# Nanobody design against FliW

The target is flagellar assembly factor FliW from Actinomycetes: MSLAPAHVHPVAPLPGLPEHLEFSLDGLDDDGILFALRSLADPAVRLFVVRPEAFFDGYAPGADADTREALALGEGDDPLLFVVVNPGAKGTPTTANLLAPVMVNPSTGAAAQVVLDGWPLRAPLG

The starting nanobody, numbered sequentially along its chain, is: QVQLVESGGGLVQPGRSLRLSCAASGYRFRYLRMAWYRQAPGKQRELVASIFGVEDIDYADSVKGRFTISRDNGKNTVYLQMNSLKPEDTAVYYCNVIGSDYWGQGTQVTVSS

Predicted complex (target, then binder):
């Protein structure tokens, strides 16, 4: 897996977080799989994200042309993929949002949440 | 599948402490919300504490300030530190992944004079 940048900045606001323009991407495990995505403006605003290739065989969405342009990805460069984790609650397992990955340019930290088709919003991690 | 083995229970006097351990197998343990539950005779199983990652923690009101859940991902283990134990804490304690229907044998905690 490619190394994740320490900071990310969405090229458009993440859904539900319009006032948050810069995030730290803090590793929470030794294998570079689980991260906290924390707003620099308000660290209490935090998402958990994982590298989905560690959990979901066959999940490797590519960035379309508009996304590649928005993220300033060069020819042949691939974005890093992250998916938002719902940690779970009473009776509800830990799940990942495969419908809308966060794609990140590893060189710059530019990020976009991209809505796909045909993938589940709440895929169980275990 | 994740397999979980509870240990550390015992007979103790009120006011004393115990530390329960939940040893997990499987590499996905560290990415799941883990929980301790307890069940006293004749009562329904109740959630005691849960943890996701190392910082997203919830406790039942009856144990707040007395019990501490933690995890050591290097050892694939979740802990429940139980301080200031009361007779009302007497139960079989189980660990599990939130949302799982699979239950182990648990570990008995008895708090009695």
């Amino acid at each position: 897996m490619s190394l994740a940048p320490a900071h990310v900045h969405p090229v458009a606001p993440l859904p539900g977080l319009p006032e948050h323009l810069e995030f730290s991407l803090d590793g929470l495990d030794d294998d570079g799989i689980l991260f906290a995505l924390r707003s620099l403006a308000d660290p209490a605003v935090r998402l958990f994200v994982v590298r989905p290739e560690a959990f979901f065989d066959g999940y490797a969405p590519g960035a379309d042309a508009d996304t590649r342009e928005a993220l300033a990805l060069g020819e042949g460069d691939d974005p890093l993929l992250f998916v938002v984790v719902n940690p779970g609650a009473k009776g509800t397992p830990t799940t990942a949002n495969l419908l809308a990955p966060v794609m990140v340019n590893p060189s710059t930290g530019a990020a976009a949440q991209v809505v796909l088709d045909g993938w589940p919003l709440r895929a169980p991690l275990g | 599948q994740v397999q979980l083995v509870e240990s550390g229970g015992g007979l103790v006097q009120p006011g004393r402490s115990l530390r329960l351990s939940c040893a997990a197998s499987g590499y996905r343990f560290r990415y799941l919300r883990m929980a301790w539950y307890r069940q006293a005779p004749g009562k329904q199983r109740e959630l005691v504490a849960s943890i996701f990652g190392v910082e997203d923690i919830d406790y039942a009101d009856s144990v707040k300030g007395r019990f501490t859940i933690s995890r050591d991902n290097g050892k694939n283990t979740v802990y429940l530190q139980m301080n200031s134990l009361k007779p009302e804490d007497t139960a079989v304690y189980y660990c599990n992944v939130i949302g799982s229907d699979y239950w182990g044998q648990g570990t008995q905690v008895t708090v009695s004079s």

All structures and outcomes here are computed predictions, and no binding has been measured.

## CDR1 and the target's F55 helix

Round 1 makes the change R28S, which is predicted to destabilize the complex. The binder's R28, in CDR1, packs against the target's helical F55 and hydrogen bonds to the backbone of F55 and L125. The variant has no reliable pose to inspect, but serine is probably too short to do both jobs. The starting nanobody remains the best design so far.

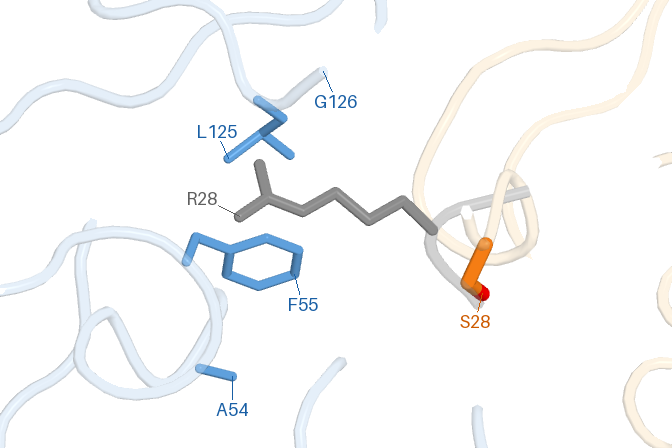
R28S beside the target's A54, F55, L125 and G126, with the old side chain in gray, the new one in orange and target residues in blue. Only one of the repeated predictions is pictured each time, with dashes for its possible hydrogen bonds; the text follows the consensus of the predictions, so the two can differ.

Round 2 pairs Y27F/Y31T, and the prediction is a less stable complex. The binder's Y27 hydrogen bonds to the backbone of the target's A54. Its Y31 hydrogen bonds to the target's D29 and lies against D29, I33, L34 and F55. Phenylalanine lacks the hydroxyl and threonine lacks the ring, so either could be responsible. The new pose is uncertain, and both tyrosines stay.

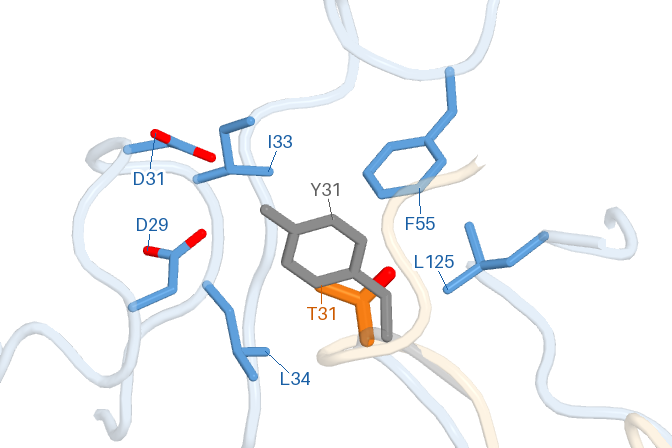
Y31T among the target's D29, I33, L34 and F55.

## The side chains at binder positions 31, 33 and 52

In round 3, F52R is predicted to destabilize the complex. The binder's F52, in CDR2, rests on a largely nonpolar patch formed by the target's F48, V85, P87 and T94. The model cannot place the variant with confidence. A likely reason is that arginine brings a charge to a surface better suited to a hydrophobic ring.

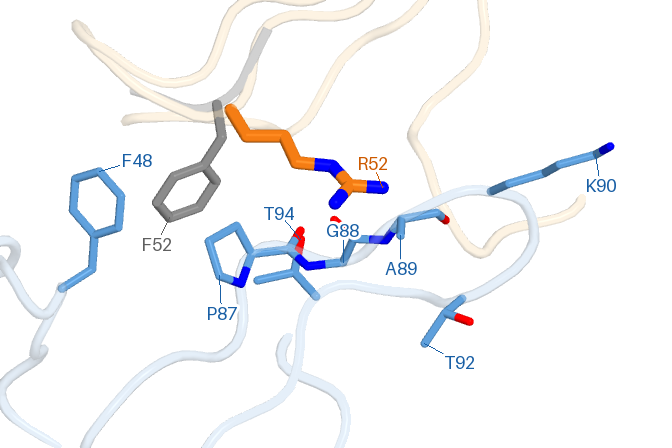
F52R laid onto the earlier design's pose, near the target's F48, P87 and T94.

Round 4 tries Y31A alone, and the modelled complex is destabilized. Alanine has neither a hydroxyl for the target's D29 nor the bulk to cover I33, L34 and F55. Its contacts cannot be read reliably, but this single change suggests that the tyrosine matters in its own right.

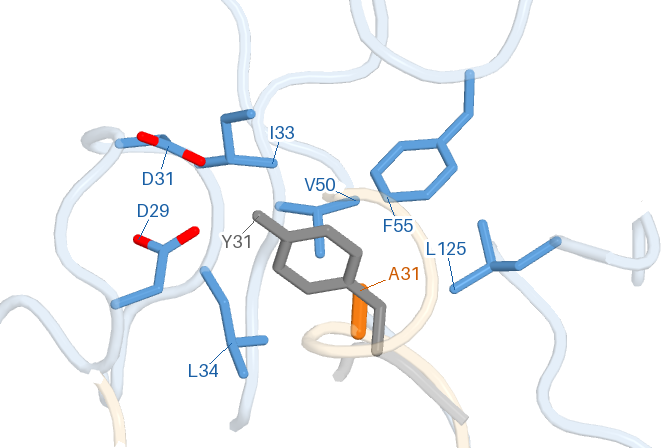
Y31A with the target's D29, I33, L34 and F55.

Y31K, in round 5, is also predicted to destabilize the complex. Lysine could in principle pair with the target's acidic D29, yet no dependable pose emerges. A flexible chain seems a poor substitute for a flat ring against the neighboring hydrophobic residues.

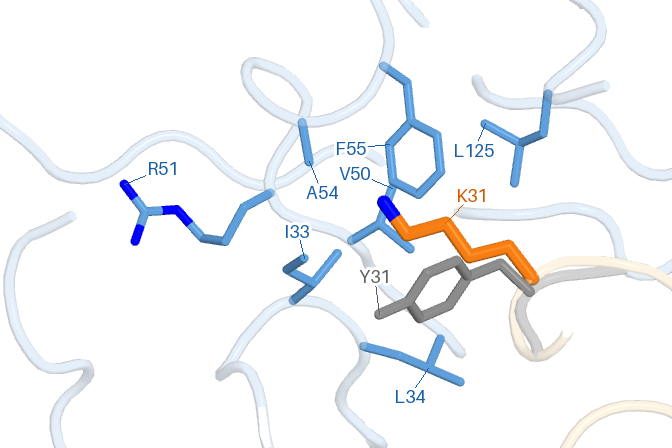
Y31K laid onto the earlier design's pose, near the target's I33, L34 and F55.

Round 6 introduces R33Y, with a predicted loss of stability. The binder's R33, in CDR1, lies along the target's P87 and G88 and hydrogen bonds to the G88 backbone, while its own backbone bonds to the target's T94. The variant's placement is unresolved. Tyrosine may be unable to match arginine as a hydrogen bond donor to this loop.

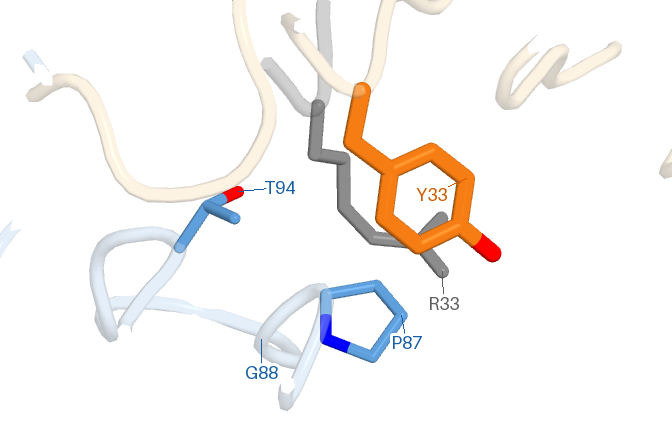
R33Y beside the target's P87, G88 and T94.

For Y31R in round 7, the prediction is again destabilization. Arginine offers a flat, charged tip, but no trustworthy pose shows it taking over tyrosine's contacts with the target's D29, I33, L34 and F55. Together with lysine, it suggests that a positive charge near D29 cannot make up for the ring.

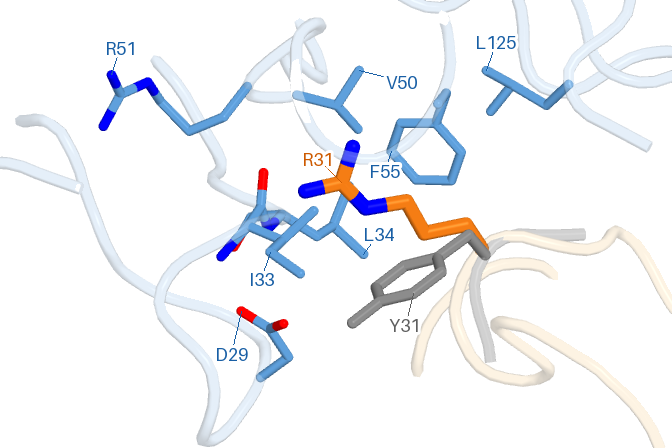
Y31R laid onto the earlier design's pose, near the target's D29, I33, L34 and F55.

## CDR3 and the other binding loops

Round 8 combines Y27L/G99I and is predicted to destabilize the complex. Leucine cannot supply the side-chain hydrogen bond from the binder's Y27 to the target's A54. The binder's G99, in CDR3, has no lasting target contact, and isoleucine would add bulk and restrict its backbone. With the pose in doubt, the two effects cannot be separated.

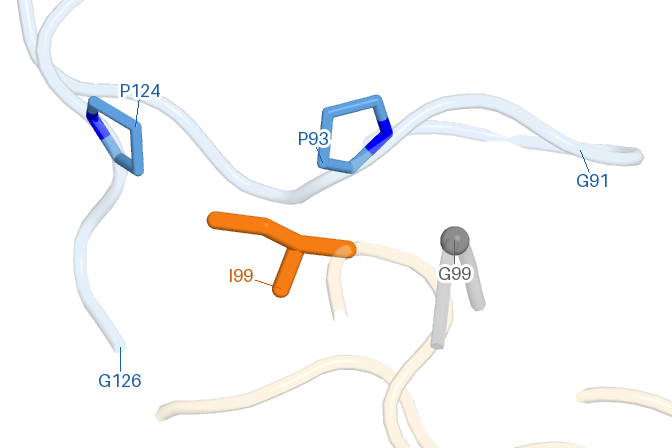
G99I near the target's G91, P93, P124 and G126.

Round 9 swaps the aromatics with Y31F/F52Y, giving a complex predicted to be less stable. The binder loses the hydroxyl that bonds to the target's D29 and gains one at the nonpolar patch around F48 and V85. Both rings survive, yet the variant has no clear pose. Hydroxyl placement may matter at either site or both.

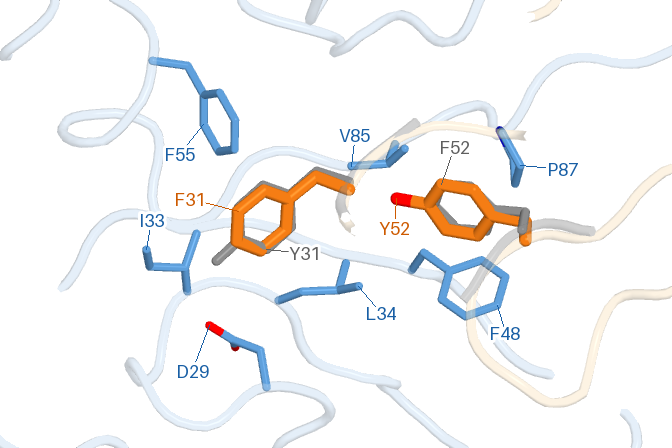
Y31F and F52Y with the target's D29, I33, L34, F48, F55 and V85.

R28D/D56W, in round 10, is predicted to destabilize the complex. Aspartate at binder position 28 cannot donate arginine's hydrogen bonds to the backbone of the target's F55 and L125. In CDR2, tryptophan is much larger than the D56 that sits against the target's F48. The pose is unreliable, so neither change can be singled out.

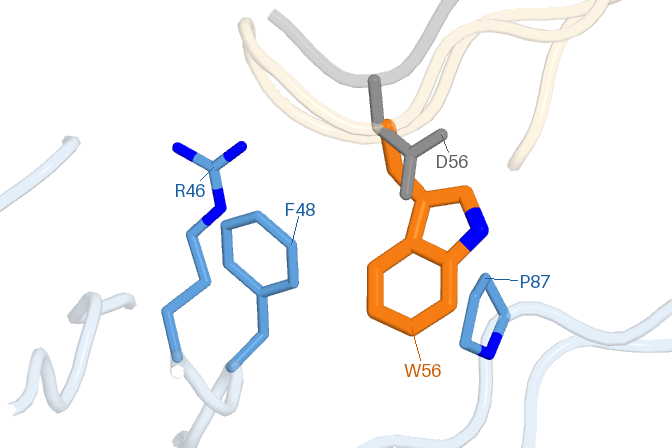
D56W near the target's R46, F48 and P87.

Round 11 tests G99L alone, and predicted stability falls. The binder's glycine has no regular contact to lose, and the variant cannot be placed securely, so contacts do not explain the result. CDR3 may need glycine's flexibility or small size here. None of the changes up to this point is carried forward.

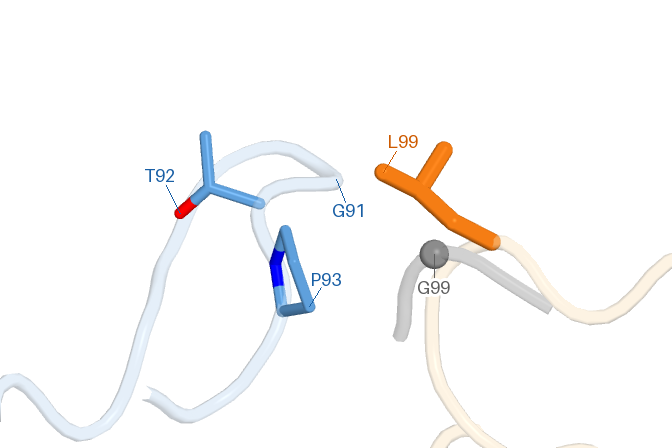
G99L beside the target's G91, T92 and P93.

In round 12, S100T is predicted to stabilize the complex greatly. The binder's S100, in CDR3, has no persistent target contact, and threonine only grazes the target's P93. Nearby, the binder's I98 gains packing against the target's A89 and K90, while its E55 loses a salt bridge to the target's R46. So light a touch hardly explains the gain, and the branched threonine may instead help settle CDR3 against the target's loop. This becomes the best design so far.

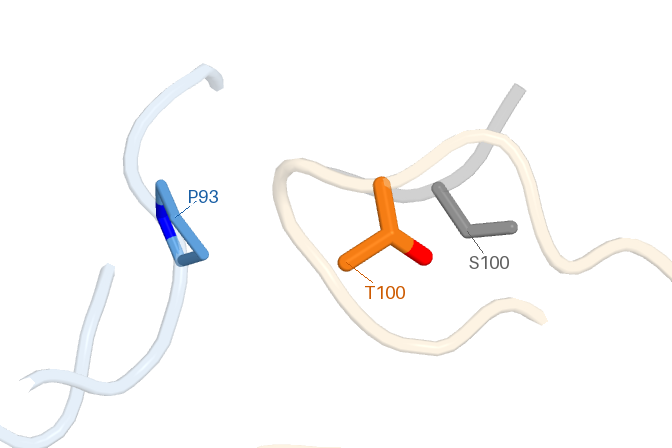
S100T next to the target's P93.

## The hydrophobic patches around the target's L34

Round 13 repeats F52R, now with T100 in place, and is predicted to destabilize the complex severely. In the best design so far, the binder's F52 packs against the target's L34, F48, V85 and P87. Arginine once more leaves the pose undetermined. Seeing this in two backgrounds strengthens the inference that the patch disfavors a charged side chain.

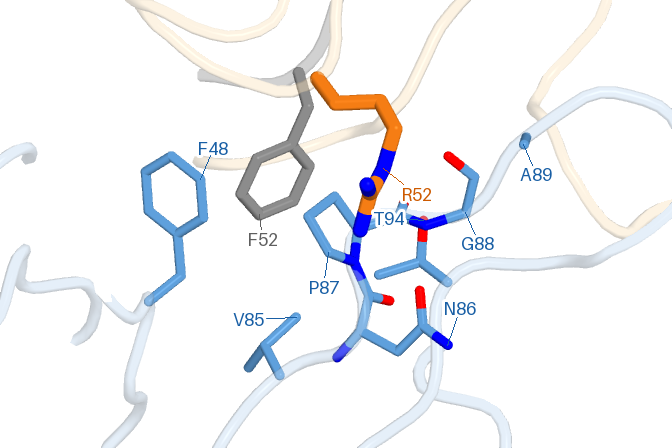
F52R laid onto the earlier design's pose, near the target's F48, V85 and P87.

With Y31P/F52Y in round 14, the predicted destabilization is large. Proline removes the binder's ring from the target's I33, L34 and F55, cannot bond to D29 as tyrosine does, and constrains the CDR1 backbone. Tyrosine at position 52 adds polarity to a hydrophobic contact. No convincing pose results, and F52Y is never tested alone, so its share is unknown. Neither change is kept.

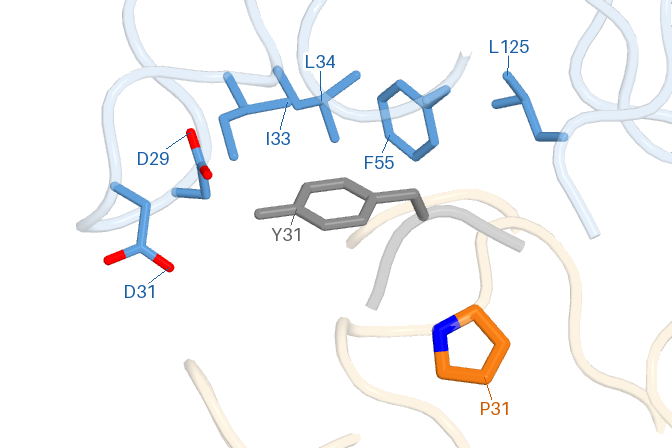
Y31P laid onto the earlier design's pose, near the target's D29, I33, L34 and F55.

## The target's P87–T94 loop and the CDR2 contacts

Round 15 brings F29A/I98E, which is predicted to stabilize the complex. Binder position 29, in CDR1, makes no sustained target contact with either residue. In CDR3, E98 keeps isoleucine's packing against the target's A89 and K90 and adds a hydrogen bond to the G91 backbone, for which a carboxylate is a natural acceptor. The binder's R33 also gains a hydrogen bond to the target's P87 backbone and packing against A89. A closer hold on this loop is a plausible explanation, though neither change is isolated. Both join T100 in the best design so far.

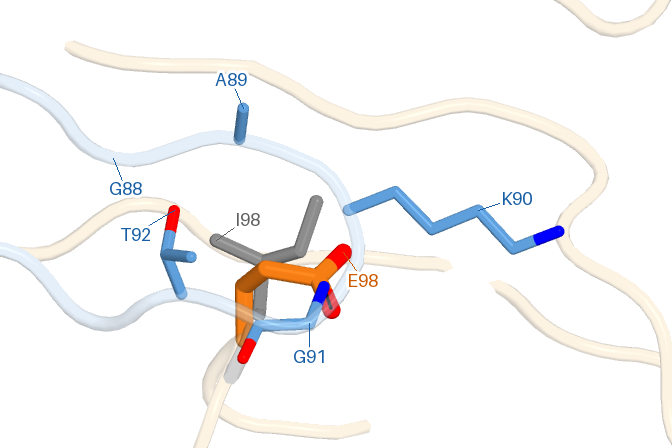
I98E beside the target's A89, K90 and G91.

Round 16 makes G53A, and the modelled complex gains stability. The binder's G53, in CDR2, has no consistent target contact, whereas alanine brushes the target's L28 and L34. Its methyl group may suit these leucines or stiffen CDR2. The binder's E55 gains a salt bridge to the target's R38, while its Y27 loses the hydrogen bond to the target's A54, suggesting that this bond is dispensable. G53A is carried forward.

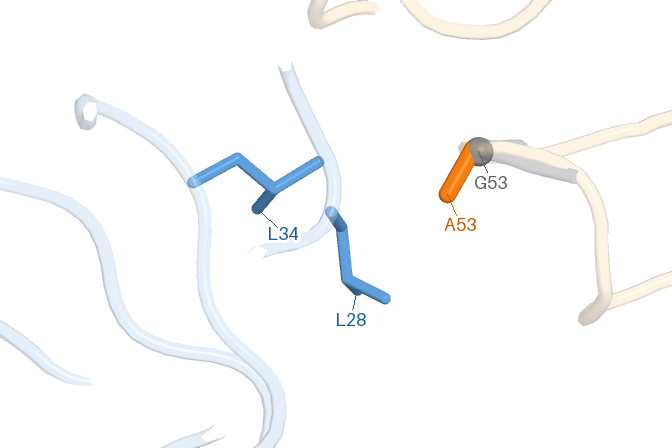
G53A near the target's L28 and L34.

Round 17 returns to R33Y, which is predicted to destabilize the complex sharply. Tyrosine packs against the target's P87, G88 and A89, and the binder's backbone still bonds to T94. However, arginine's hydrogen bonds to the P87 and G88 backbone disappear, and the binder's E98 loses its packing against A89. Since tyrosine still covers the loop, those hydrogen bonds seem to be what makes arginine valuable. R33 stays.

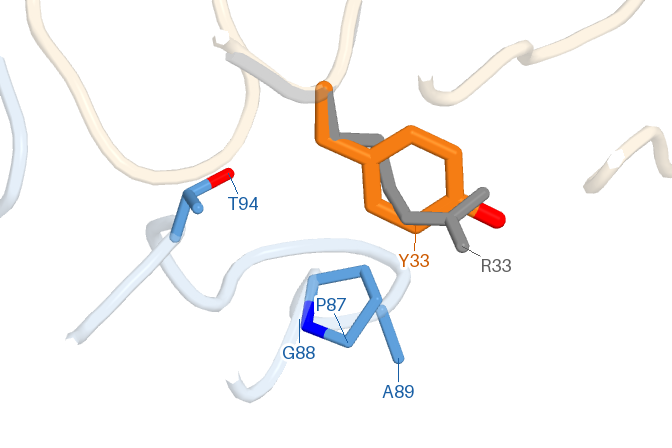
R33Y with the target's P87, G88, A89 and T94.

## What FliW wants from a binder

The best design overall carries F29A/G53A/I98E/S100T. It has a confidently modelled interface and is predicted to form a far more stable complex than the starting nanobody.

Its sequence is: QVQLVESGGGLVQPGRSLRLSCAASGYRARYLRMAWYRQAPGKQRELVASIFAVEDIDYADSVKGRFTISRDNGKNTVYLQMNSLKPEDTAVYYCNVEGTDYWGQGTQVTVSS

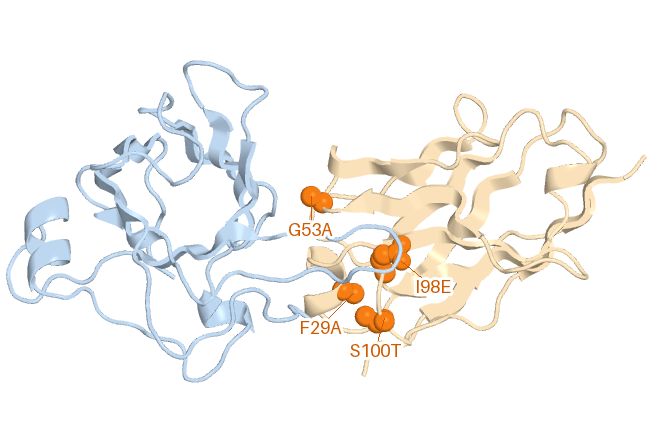
The final complex, with the target in pale blue, the binder in pale orange and side chains that differ from the start as orange spheres.

The predictions favor two aromatic anchors on the binder. Y31 offers a ring to the target's I33, L34 and F55 and a hydroxyl to D29, while F52 covers the patch around L34, F48, V85 and P87. They also favor side chains that hydrogen bond to exposed target backbone: R28 to F55 and L125, R33 to P87 and G88, and E98 to G91, although E98 is tested only with A29.

Other contacts support these in the final model, without being tested individually. The binder's R30 pairs with the target's D31, its E55 with R38 and R46, and its D56 with R46. Its L32 packs against the target's L125 and G126, and framework residue L47 against K90.

At the edges, the predictions favor modest side chains: alanine at binder position 53, glycine at 99 and threonine at 100. They argue against shortening R28, putting small or positively charged residues at 31, placing arginine at 52, exchanging R33 for tyrosine, or adding a bulky aliphatic side chain at 99.